Antibody mutations at the surface of a bacterial VOC family protein

The target is a bacterial VOC family protein: MRMIFVNLPVRNIETTKAFFTALGFSFNPEYSDERTLCMIVEQNIFVMLLQEERFRDFINGDIADATRTTEVLTCLTAESREDIDRMIATALSSGGREWKPIQDHGFMYAGSFQDPDGHVWELVHMTGQS

Starting antibody Fv (chains numbered sequentially; H: marks heavy, L: light, and target residues have no prefix): VH: QVQLVQSGAEVKKPGSSVKVSCKASGGTFDDKITHWVRQAPGQGLEWMGEILPTVDLTDYNQRFKGRVTITADESTSTAYMELSSLRSEDTAVYYCARRISSEGGGPSYIWGQGTLVTVSS VL: DIVMTQTPLSLSVTPGQPASISCRSSQSQLNAALLVKRHWYLQKPGQSPQLLIYEVSKRASGVPDRFSGSGSGTDFTLKISRVEAEDVGVYYCMQSTPFLATFGQGTKLEIK

Modelled complex:
């Protein structure tokens, strides 16, 4: 069975933990510590959030500055338009930033934000999803 | 006092199933992950699988895939391991284990007392 | 399949002497050290296993200083600087990832 572990650098573990906890994400504490969070997105889908000094242990070269340049878009589906609105409002009140305004195309409702380290998160809901 | 209390010993026939319970009491655990490990007589430890109930995440040792089902009831703080299609080679002591708080130093694990399952005709 | 190989499988040690147990993981593709944890457990006669060393080199709560761990890559070692009678039992190395844990075969430690 294939899994995915997406690794993102963060400046402050406690800030990151509070931010994603407020958004409703859980962590695997057996693989989290003072410099690392193992965030659970779904069965077999994880995001490892690493303090920058720890992240440097695994790379060649420099850490990208997501506050200045766009590195990647992480898009997750959401259960409803209301979930998207709630998650964006929570992100903005928890130390995140606006990235793009809500896009409502009728058949698709999309929102986005940047987390405290500038990583872009997108949320989409397709009309007719169960 | 933190403890894990397992259900009592069982004697089973080949081809049947067994369900072992593991109830947590007496404290605060770091997480809700429950591991299951077995030990055949005179043999070593063998990890069977785990459950994290908050996100319904289960993982099984491939050796047991298809025969092991691990579940949990958060309201009673109880985890369960069911092993089906029992064979004589499944005779073992079955343990549950959970991690306890890392406060005051490093982590520790609390293990249940073990449940002897004997499979014989 | 991951195999954890312990050496030796048994030890007979005079009280007060040192002991050393080695463990090797067959997993050669470590994509991130964050996803792989390596530990040592002791199972004393008639008891459930207990954690001794976690994350290669860190002592679990209540474990005496005479126990130490070290290692790098796929190899790691448990050392007992001075064996005492209470150290009798079977020692297991273990490797875990978020989806699989594997124990070594065990090393039985006895007192001469």
């Amino acid at each position: 069975m294939r899994m995915i572990f997406v690794n993102l650098p963060v400046r402050n573990i406690e800030t990151t933990k509070a931010f994603f906890t407020a958004l409703g994400f859980s962590f695997n504490p057996e693989y989290s510590d003072e410099r690392t969070l193992c965030m659970i997105v779904e069965q077999n889908i994880f995001v490892m959030l690493l303090q920058e000094e720890r992240f440097r242990d695994f790379i060649n070269g420099d850490i990208a500055d997501a506050t200045r340049t766009t590195e990647v878009l992480t898009c997750l589906t959401a259960e409803s338009r209301e979930d998207i609105d709630r998650m964006i409002a929570t992100a903005l009140s928890s130390g995140g930033r606006e990235w793009k305004p809500i896009q409502d195309h009728g058949f698709m409702y999309a929102g986005s934000f940047q987390d405290p380290d500038g990583h872009v998160w997108e949320l989409v809901h397709m009309t007719g999803q169960s | 006092q933190v403890q894990l209390v397992q259900s009592g010993a069982e004697v089973k026939k080949p081809g049947s199933s067994v369900k072992v319970s593991c109830k947590a009491s007496g404290g605060t655990f770091d997480d809700k992950i429950t591991h299951w490990v077995r030990q055949a007589p005179g043999q070593g430890l063998e990890w069977m699988g785990e459950i994290l109930p908050t996100v319904d995440l289960t993982d099984y040792n491939q050796r047991f895939k298809g025969r092991v089902t691990i579940t949990a009831d958060e309201s009673t703080s109880t985890a369960y391991m069911e092993l089906s299609s029992l064979r004589s080679e499944d005779t073992a002591v079955y343990y549950c284990a959970r991690r306890i708080s890392s406060e005051g130093g490093g982590p520790s694990y609390i293990w249940g007392q073990g449940t002897l399952v004997t499979v014989s005709s | 399949d991951i195999v954890m190989t312990q050496t030796p499988l048994s030890l007979s040690v005079t009280p007060g002497q040192p002991a050393s147990i080695s463990c090797r993981s067959s997993q050669s593709q470590l994509n991130a050290a964050l996803l792989v944890k390596r530990h040592w457990y002791l199972q004393k006669p008639g008891q459930s296993p207990q954690l001794l060393i976690y994350e290669v080199s860190k002592r679990a709560s209540g474990v005496p200083d005479r126990f130490s761990g070290s290692g790098s890559g796929t190899d790691f070692t448990l050392k007992i600087s001075r064996v005492e009678a209470e150290d009798v039992g079977v020692y297991y190395c273990m490797q875990s990832t978020p989806f699989l844990a594997t124990f070594g075969q065990g090393t039985k430690l006895e007192i001469k």

Every structure and binding effect described here is computed rather than measured.

1. With H:T58I in CDR-H2, would the antibody hold the target more firmly? No, it is predicted to hold about as firmly as before. The threonine only grazes Q43, while the isoleucine forms a backbone hydrogen bond to it, which requires no particular side chain. Neighbouring H:L57 trades Q43 for F46. The starting design remains the baseline.

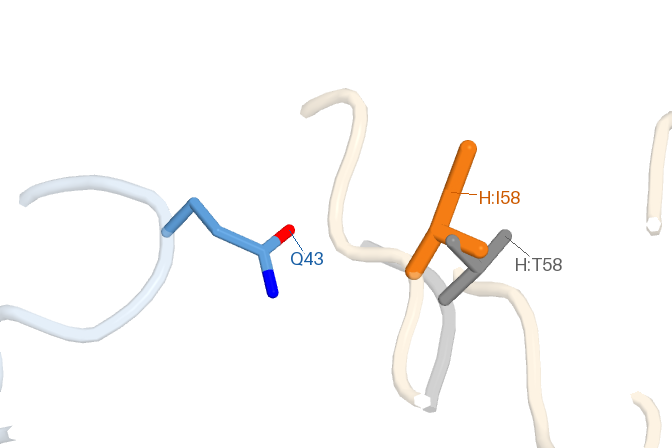
H:T58I beside Q43, with the old side chain gray, the new one orange and the target residue blue. Here and below, any dashes link polar atoms that lie close in one sampled model; a bond that most other predictions lack is treated as absent in the text.

2. Does H:R99L/L:L35W/L:T97Y/L:P98I leave binding unchanged? Yes, predicted binding is about the same, and the baseline stays. In CDR-H3, leucine lies against P29 and E30 but lacks the arginine's hydrogen bond to the P29 backbone. In CDR-L1, tryptophan keeps F5 and exchanges M48 for N7. In CDR-L3, L:I98 reaches F46 and supplies the backbone hydrogen bond to Y31 that L:Y97 loses. Gains and losses may cancel.

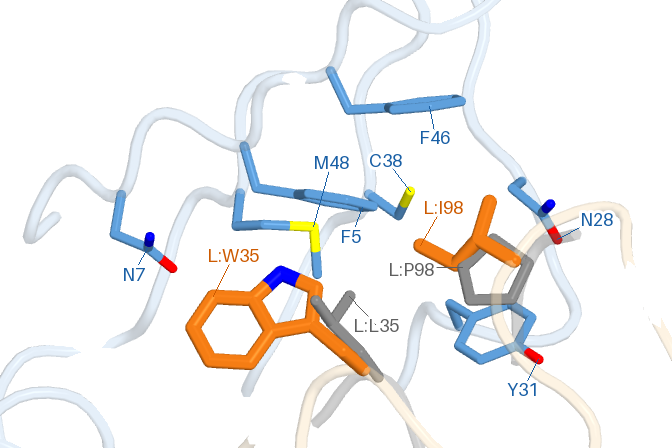
L:P98I and L:L35W with F5, N7, Y31, F46 and M48.

3. Does the H:L52R/H:R99S/L:A33V/L:P98G variant bind less or more avidly than the baseline? Far less avidly, by prediction, and it is dropped. No reliable bound structure emerges, so its contacts are unknown. It removes the side chains of H:R99, which engages P29 and E30, and L:P98, which rests on F5 and Y31, but no single mutation can be blamed.

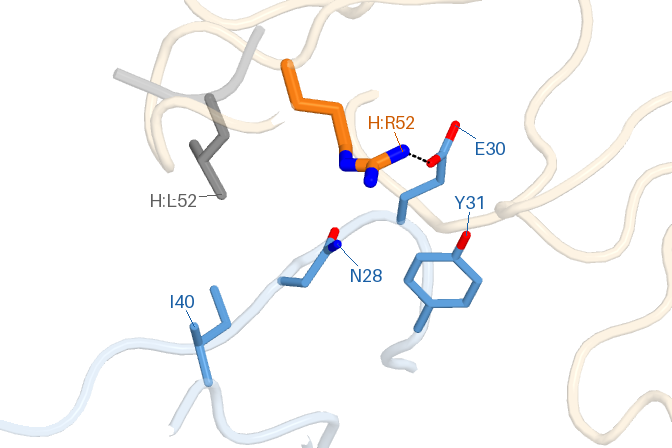
H:L52R with N28, E30, Y31 and I40.

4. Is L:F99Q in CDR-L3 deleterious to binding? No, it is predicted to be advantageous, and this variant becomes the baseline. Glutamine keeps the phenylalanine's contact with M3 and adds a hydrogen bond to N44, which may explain the gain. Elsewhere, H:D59 gains a hydrogen bond to Q43 and L:L34 leaves M48.

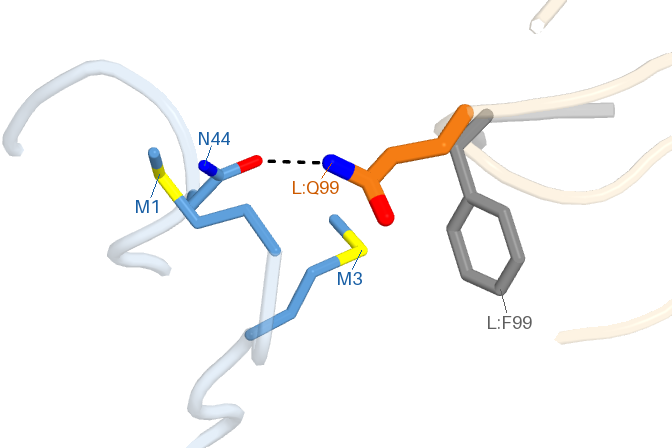
L:F99Q with M1, M3 and N44.

5. Would H:V55T/L:S96Y/L:T97M/L:P98W give a firmer hold? No, the modelled hold is weaker, and the baseline stands. The bulkier CDR-L3 residues add packing against E30, M3 and F46, but the hydrogen bonds from L:S96 and L:T97 to Y31 disappear. The antibody shifts: H:E50 now bonds to Y31, and H:T55 meets Q43 as H:L57 and H:T58 release it. Crowding in CDR-L3 is one possible cause.

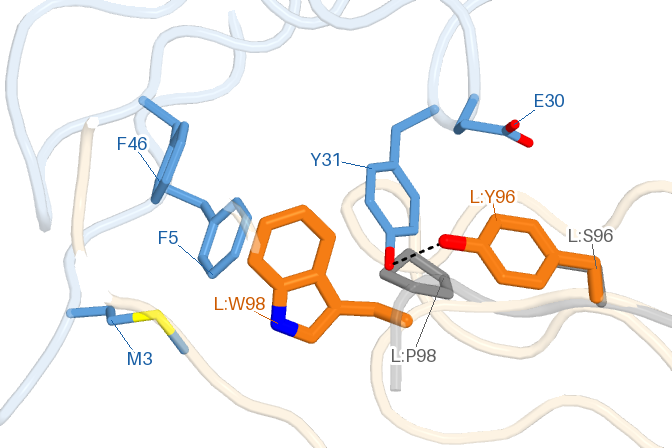
L:P98W and L:S96Y with M3, F5, E30, Y31 and F46, the old binder overlaid on the new pose.

6. Is binding unchanged by L:T97N in CDR-L3? Yes, essentially so in the prediction, and the mutation is not adopted here. Threonine and asparagine both hydrogen-bond to Y31 through the backbone, which probably makes the swap easy to tolerate.

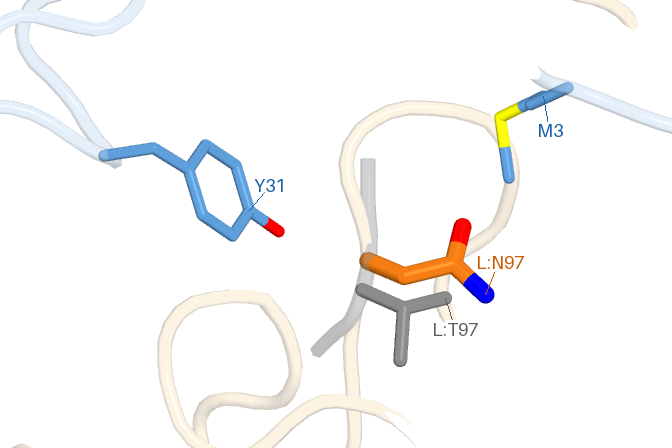
L:T97N with M3 and Y31.

7. Does L:L35G in CDR-L1 make binding less or more avid? Less avid, as computed, so the leucine stays. Leucine packs against F5, whereas glycine has no side chain and only brushes R54. Loop neighbours pick up F5, M48 and F58, but L:L34 loses L50 and F58. The leucine may both cover a hydrophobic patch and steady the loop.

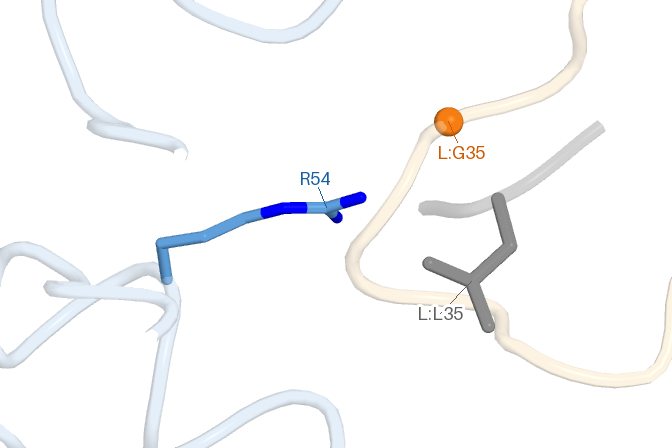
L:L35G with R54, the old binder overlaid on the new pose.

8. Does L:L34F in CDR-L1 harm binding? Yes, it is predicted to be deleterious, and the baseline is kept. The leucine sits against L50 and F58, but the phenylalanine goes to F5, which L:L35 gives up. The antibody shifts, and H:T58 and H:D59 lose their hydrogen bonds to Q43. In this setting, the ring seems to displace its neighbour.

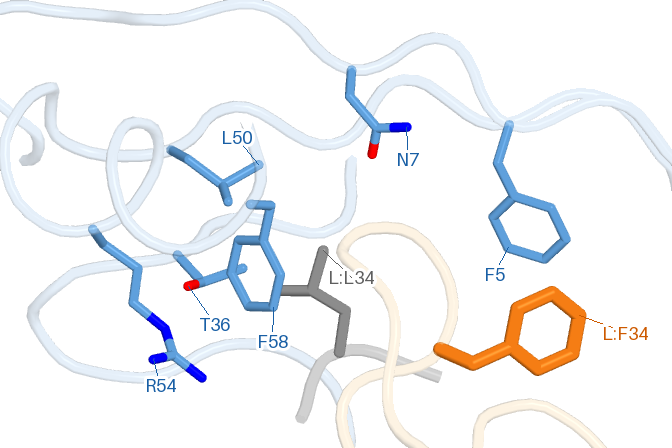
L:L34F with F5, N7, L50 and F58.

9. With H:V55A in CDR-H2, would the antibody grip more firmly? No, the expected grip is about the same, and valine is retained. Valine skims S26, while the smaller alanine settles against I40. This position appears to contribute little either way.

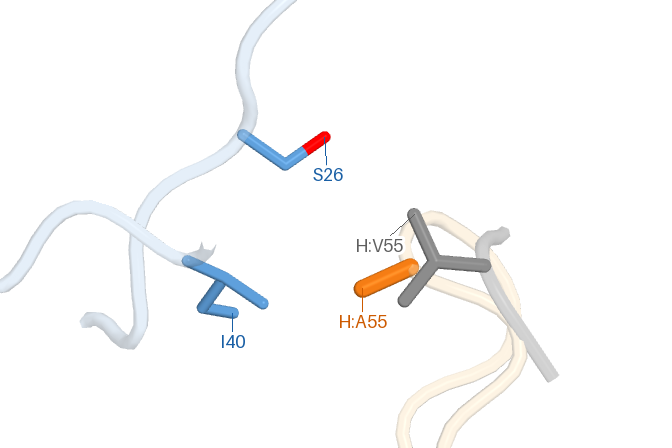
H:V55A with S26 and I40.

10. Does L:A33L in CDR-L1 leave binding as it is? No, predicted binding goes down, and the variant is discarded. Both side chains contact F58, and L:L34 even gains M48, so the contacts do not explain the loss.

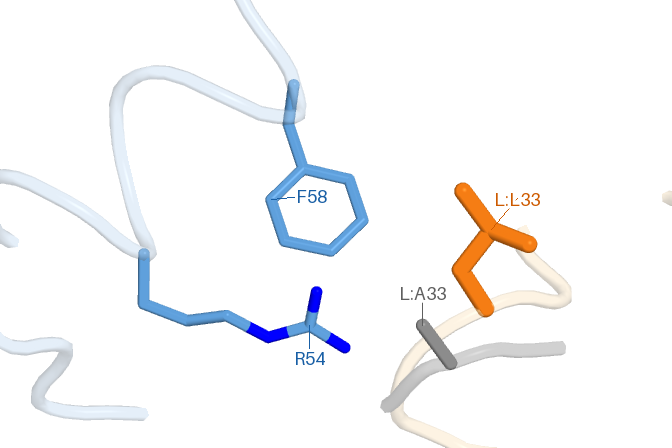
L:A33L with R54 and F58.

11. Is the H:L57V/L:A33L/L:K37S/L:P98A variant a less or more avid binder than the baseline? It is predicted to be far less avid and is set aside. No dependable complex is modelled. It shortens H:L57, which lies on Q43, along with L:K37 and L:P98, which both lie on Y31. Lost packing may add to the cost of L:A33L, already unfavourable alone.

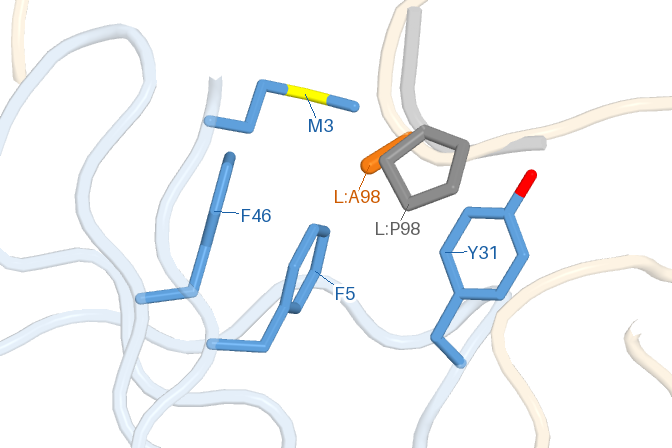
L:P98A with M3, F5, Y31 and F46.

12. Is L:L35F in CDR-L1 deleterious? No, it is computed to be neutral, and the baseline does not change. Phenylalanine covers F5 as leucine does, and L:P98 gains F46. Together with the glycine result, this suggests that hydrophobic bulk matters here more than exact shape.

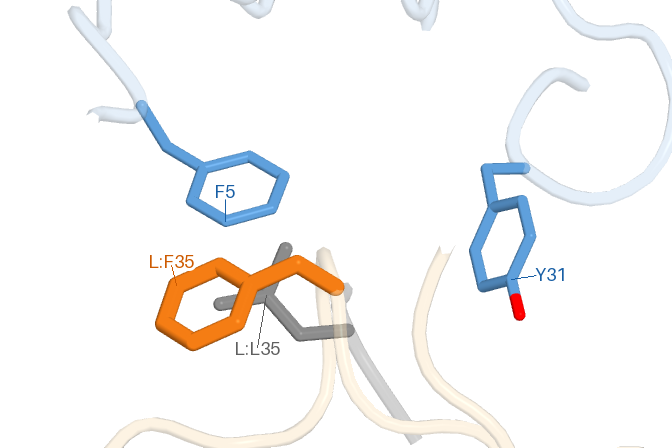
L:L35F with F5 and Y31.

13. Would H:D31G/H:V55T/H:R99D/L:L35W tighten the hold? No, the predicted hold is far weaker, and the baseline stays. The variant cannot be placed on the target with confidence. H:D31 and H:V55 have little contact to lose, and L:L35W is tolerated in variant 2. Suspicion therefore falls on H:R99D, which could put a negative charge beside E30, although it is not tested alone.

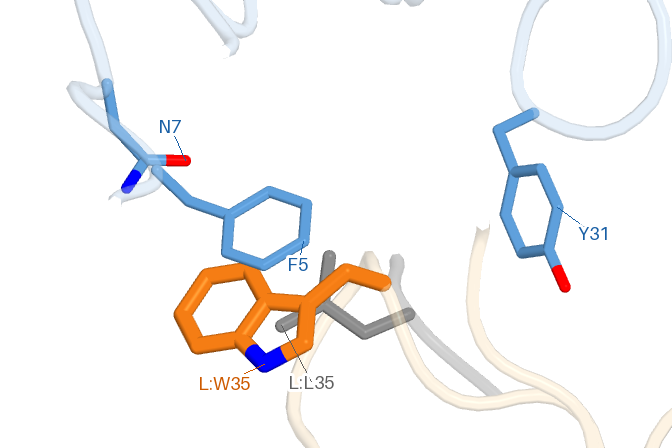
L:L35W with F5, N7 and Y31.

14. Does binding stay the same with H:T54K/H:L57Y/L:A33P/L:T97N? No, predicted binding goes up, and all four mutations enter the baseline. In CDR-H2, tyrosine spans I40 and Q43 where leucine meets only Q43, and lysine just reaches T21 and S26. L:P33 keeps F58 and may stiffen CDR-L1, while L:N97 keeps the backbone bond to Y31. H:R99 gains a salt bridge to E30, and H:E50 no longer sits close to that like charge, though the hydrogen bonds from H:D59 to Q43 and L:Q99 to N44 are lost. The credit belongs to the set.

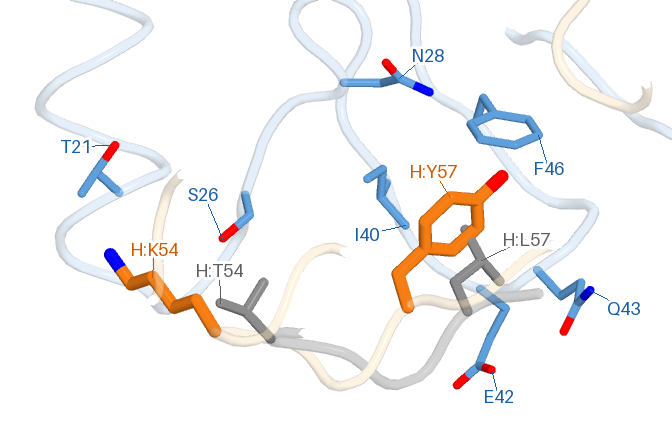
H:L57Y and H:T54K with T21, S26, I40, Q43 and F46.

15. Does H:I33V/L:P33A/L:L35G/L:Q99F bind less or more avidly than this baseline? Far less avidly in the model, so it is not kept. In CDR-H1, valine preserves the contact with P29. L:F99 spreads over several hydrophobic residues but lacks the glutamine's hydrogen bond to the M1 backbone. In CDR-L1, L:A33 leaves F58, L:G35 leaves F5, and L:L34 moves from L50 and F58 to F5 and Y31. The resemblance to variant 7 suggests that glycine contributes to the loss.

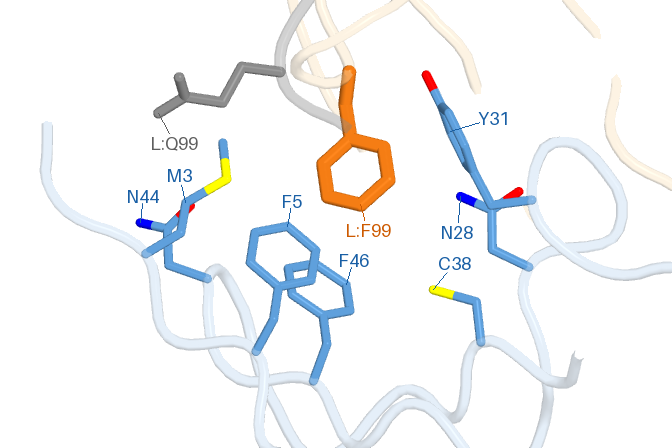
L:Q99F with M3, F5, Y31, C38 and F46.

16. Is L:L34F deleterious on the present baseline? No, it is predicted to be advantageous and is carried forward. Unlike in variant 8, the ring stays on F58, trading L50 for N7 and M48, while L:L35 keeps F5. Salt bridges form from L:K37 to D33 and L:K58 to E34, and H:E50 hydrogen-bonds to N28. The adjacent L:P33 may help orient the ring, but any mutation from variant 14 could underlie the reversal.

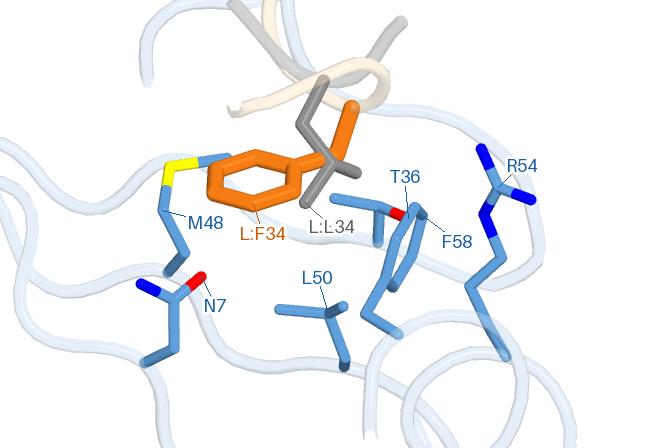
L:L34F with N7, M48, L50 and F58.

The best design is variant 16, which carries H:T54K/H:L57Y/L:A33P/L:L34F/L:T97N/L:F99Q. It is predicted to bind far better than the starting antibody, with moderate confidence in the modelled interface.

Final sequence: VH: QVQLVQSGAEVKKPGSSVKVSCKASGGTFDDKITHWVRQAPGQGLEWMGEILPKVDYTDYNQRFKGRVTITADESTSTAYMELSSLRSEDTAVYYCARRISSEGGGPSYIWGQGTLVTVSS VL: DIVMTQTPLSLSVTPGQPASISCRSSQSQLNAPFLVKRHWYLQKPGQSPQLLIYEVSKRASGVPDRFSGSGSGTDFTLKISRVEAEDVGVYYCMQSNPQLATFGQGTKLEIK

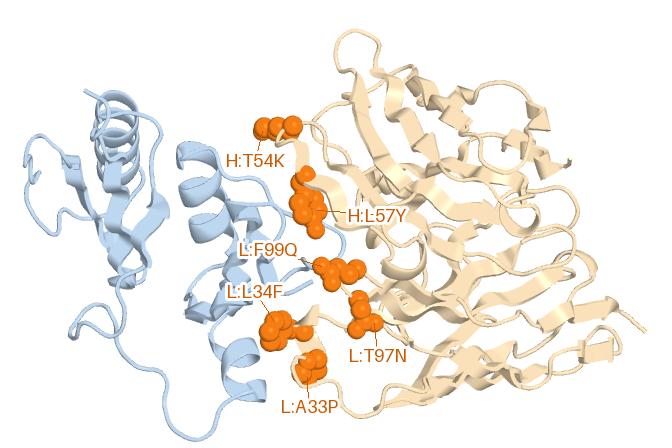
The final complex, with the target pale blue, the binder pale orange and side chains that differ from the start as orange spheres.

Against this target, the predictions favour hydrophobic cover for F5, M48 and F58 from CDR-L1. That means leucine or phenylalanine at L:35, a compact residue at L:33, and phenylalanine at L:34 once the mutations of variant 14 are present. Y31 is best served by hydrogen bonds from L:S96 and the L:97 backbone, with packing from L:K37 and L:P98. Beside M3, glutamine is preferred to phenylalanine at L:99.

The favoured design also meets the acidic E30, D33 and E34 with the positive H:R99, L:K37 and L:K58, while H:H35 and H:Y109 hydrogen-bond to E30. An aromatic H:Y57 covers I40, Q43 and F46, next to backbone hydrogen bonds to Q43.

The predictions argue against glycine at L:35, leucine at L:33 and, less certainly, enlarging L:96 to L:98 all at once, shrinking L:P98, or placing a small or acidic residue at H:99. Added packing is favoured mainly when the neighbouring residues keep their own places on the target.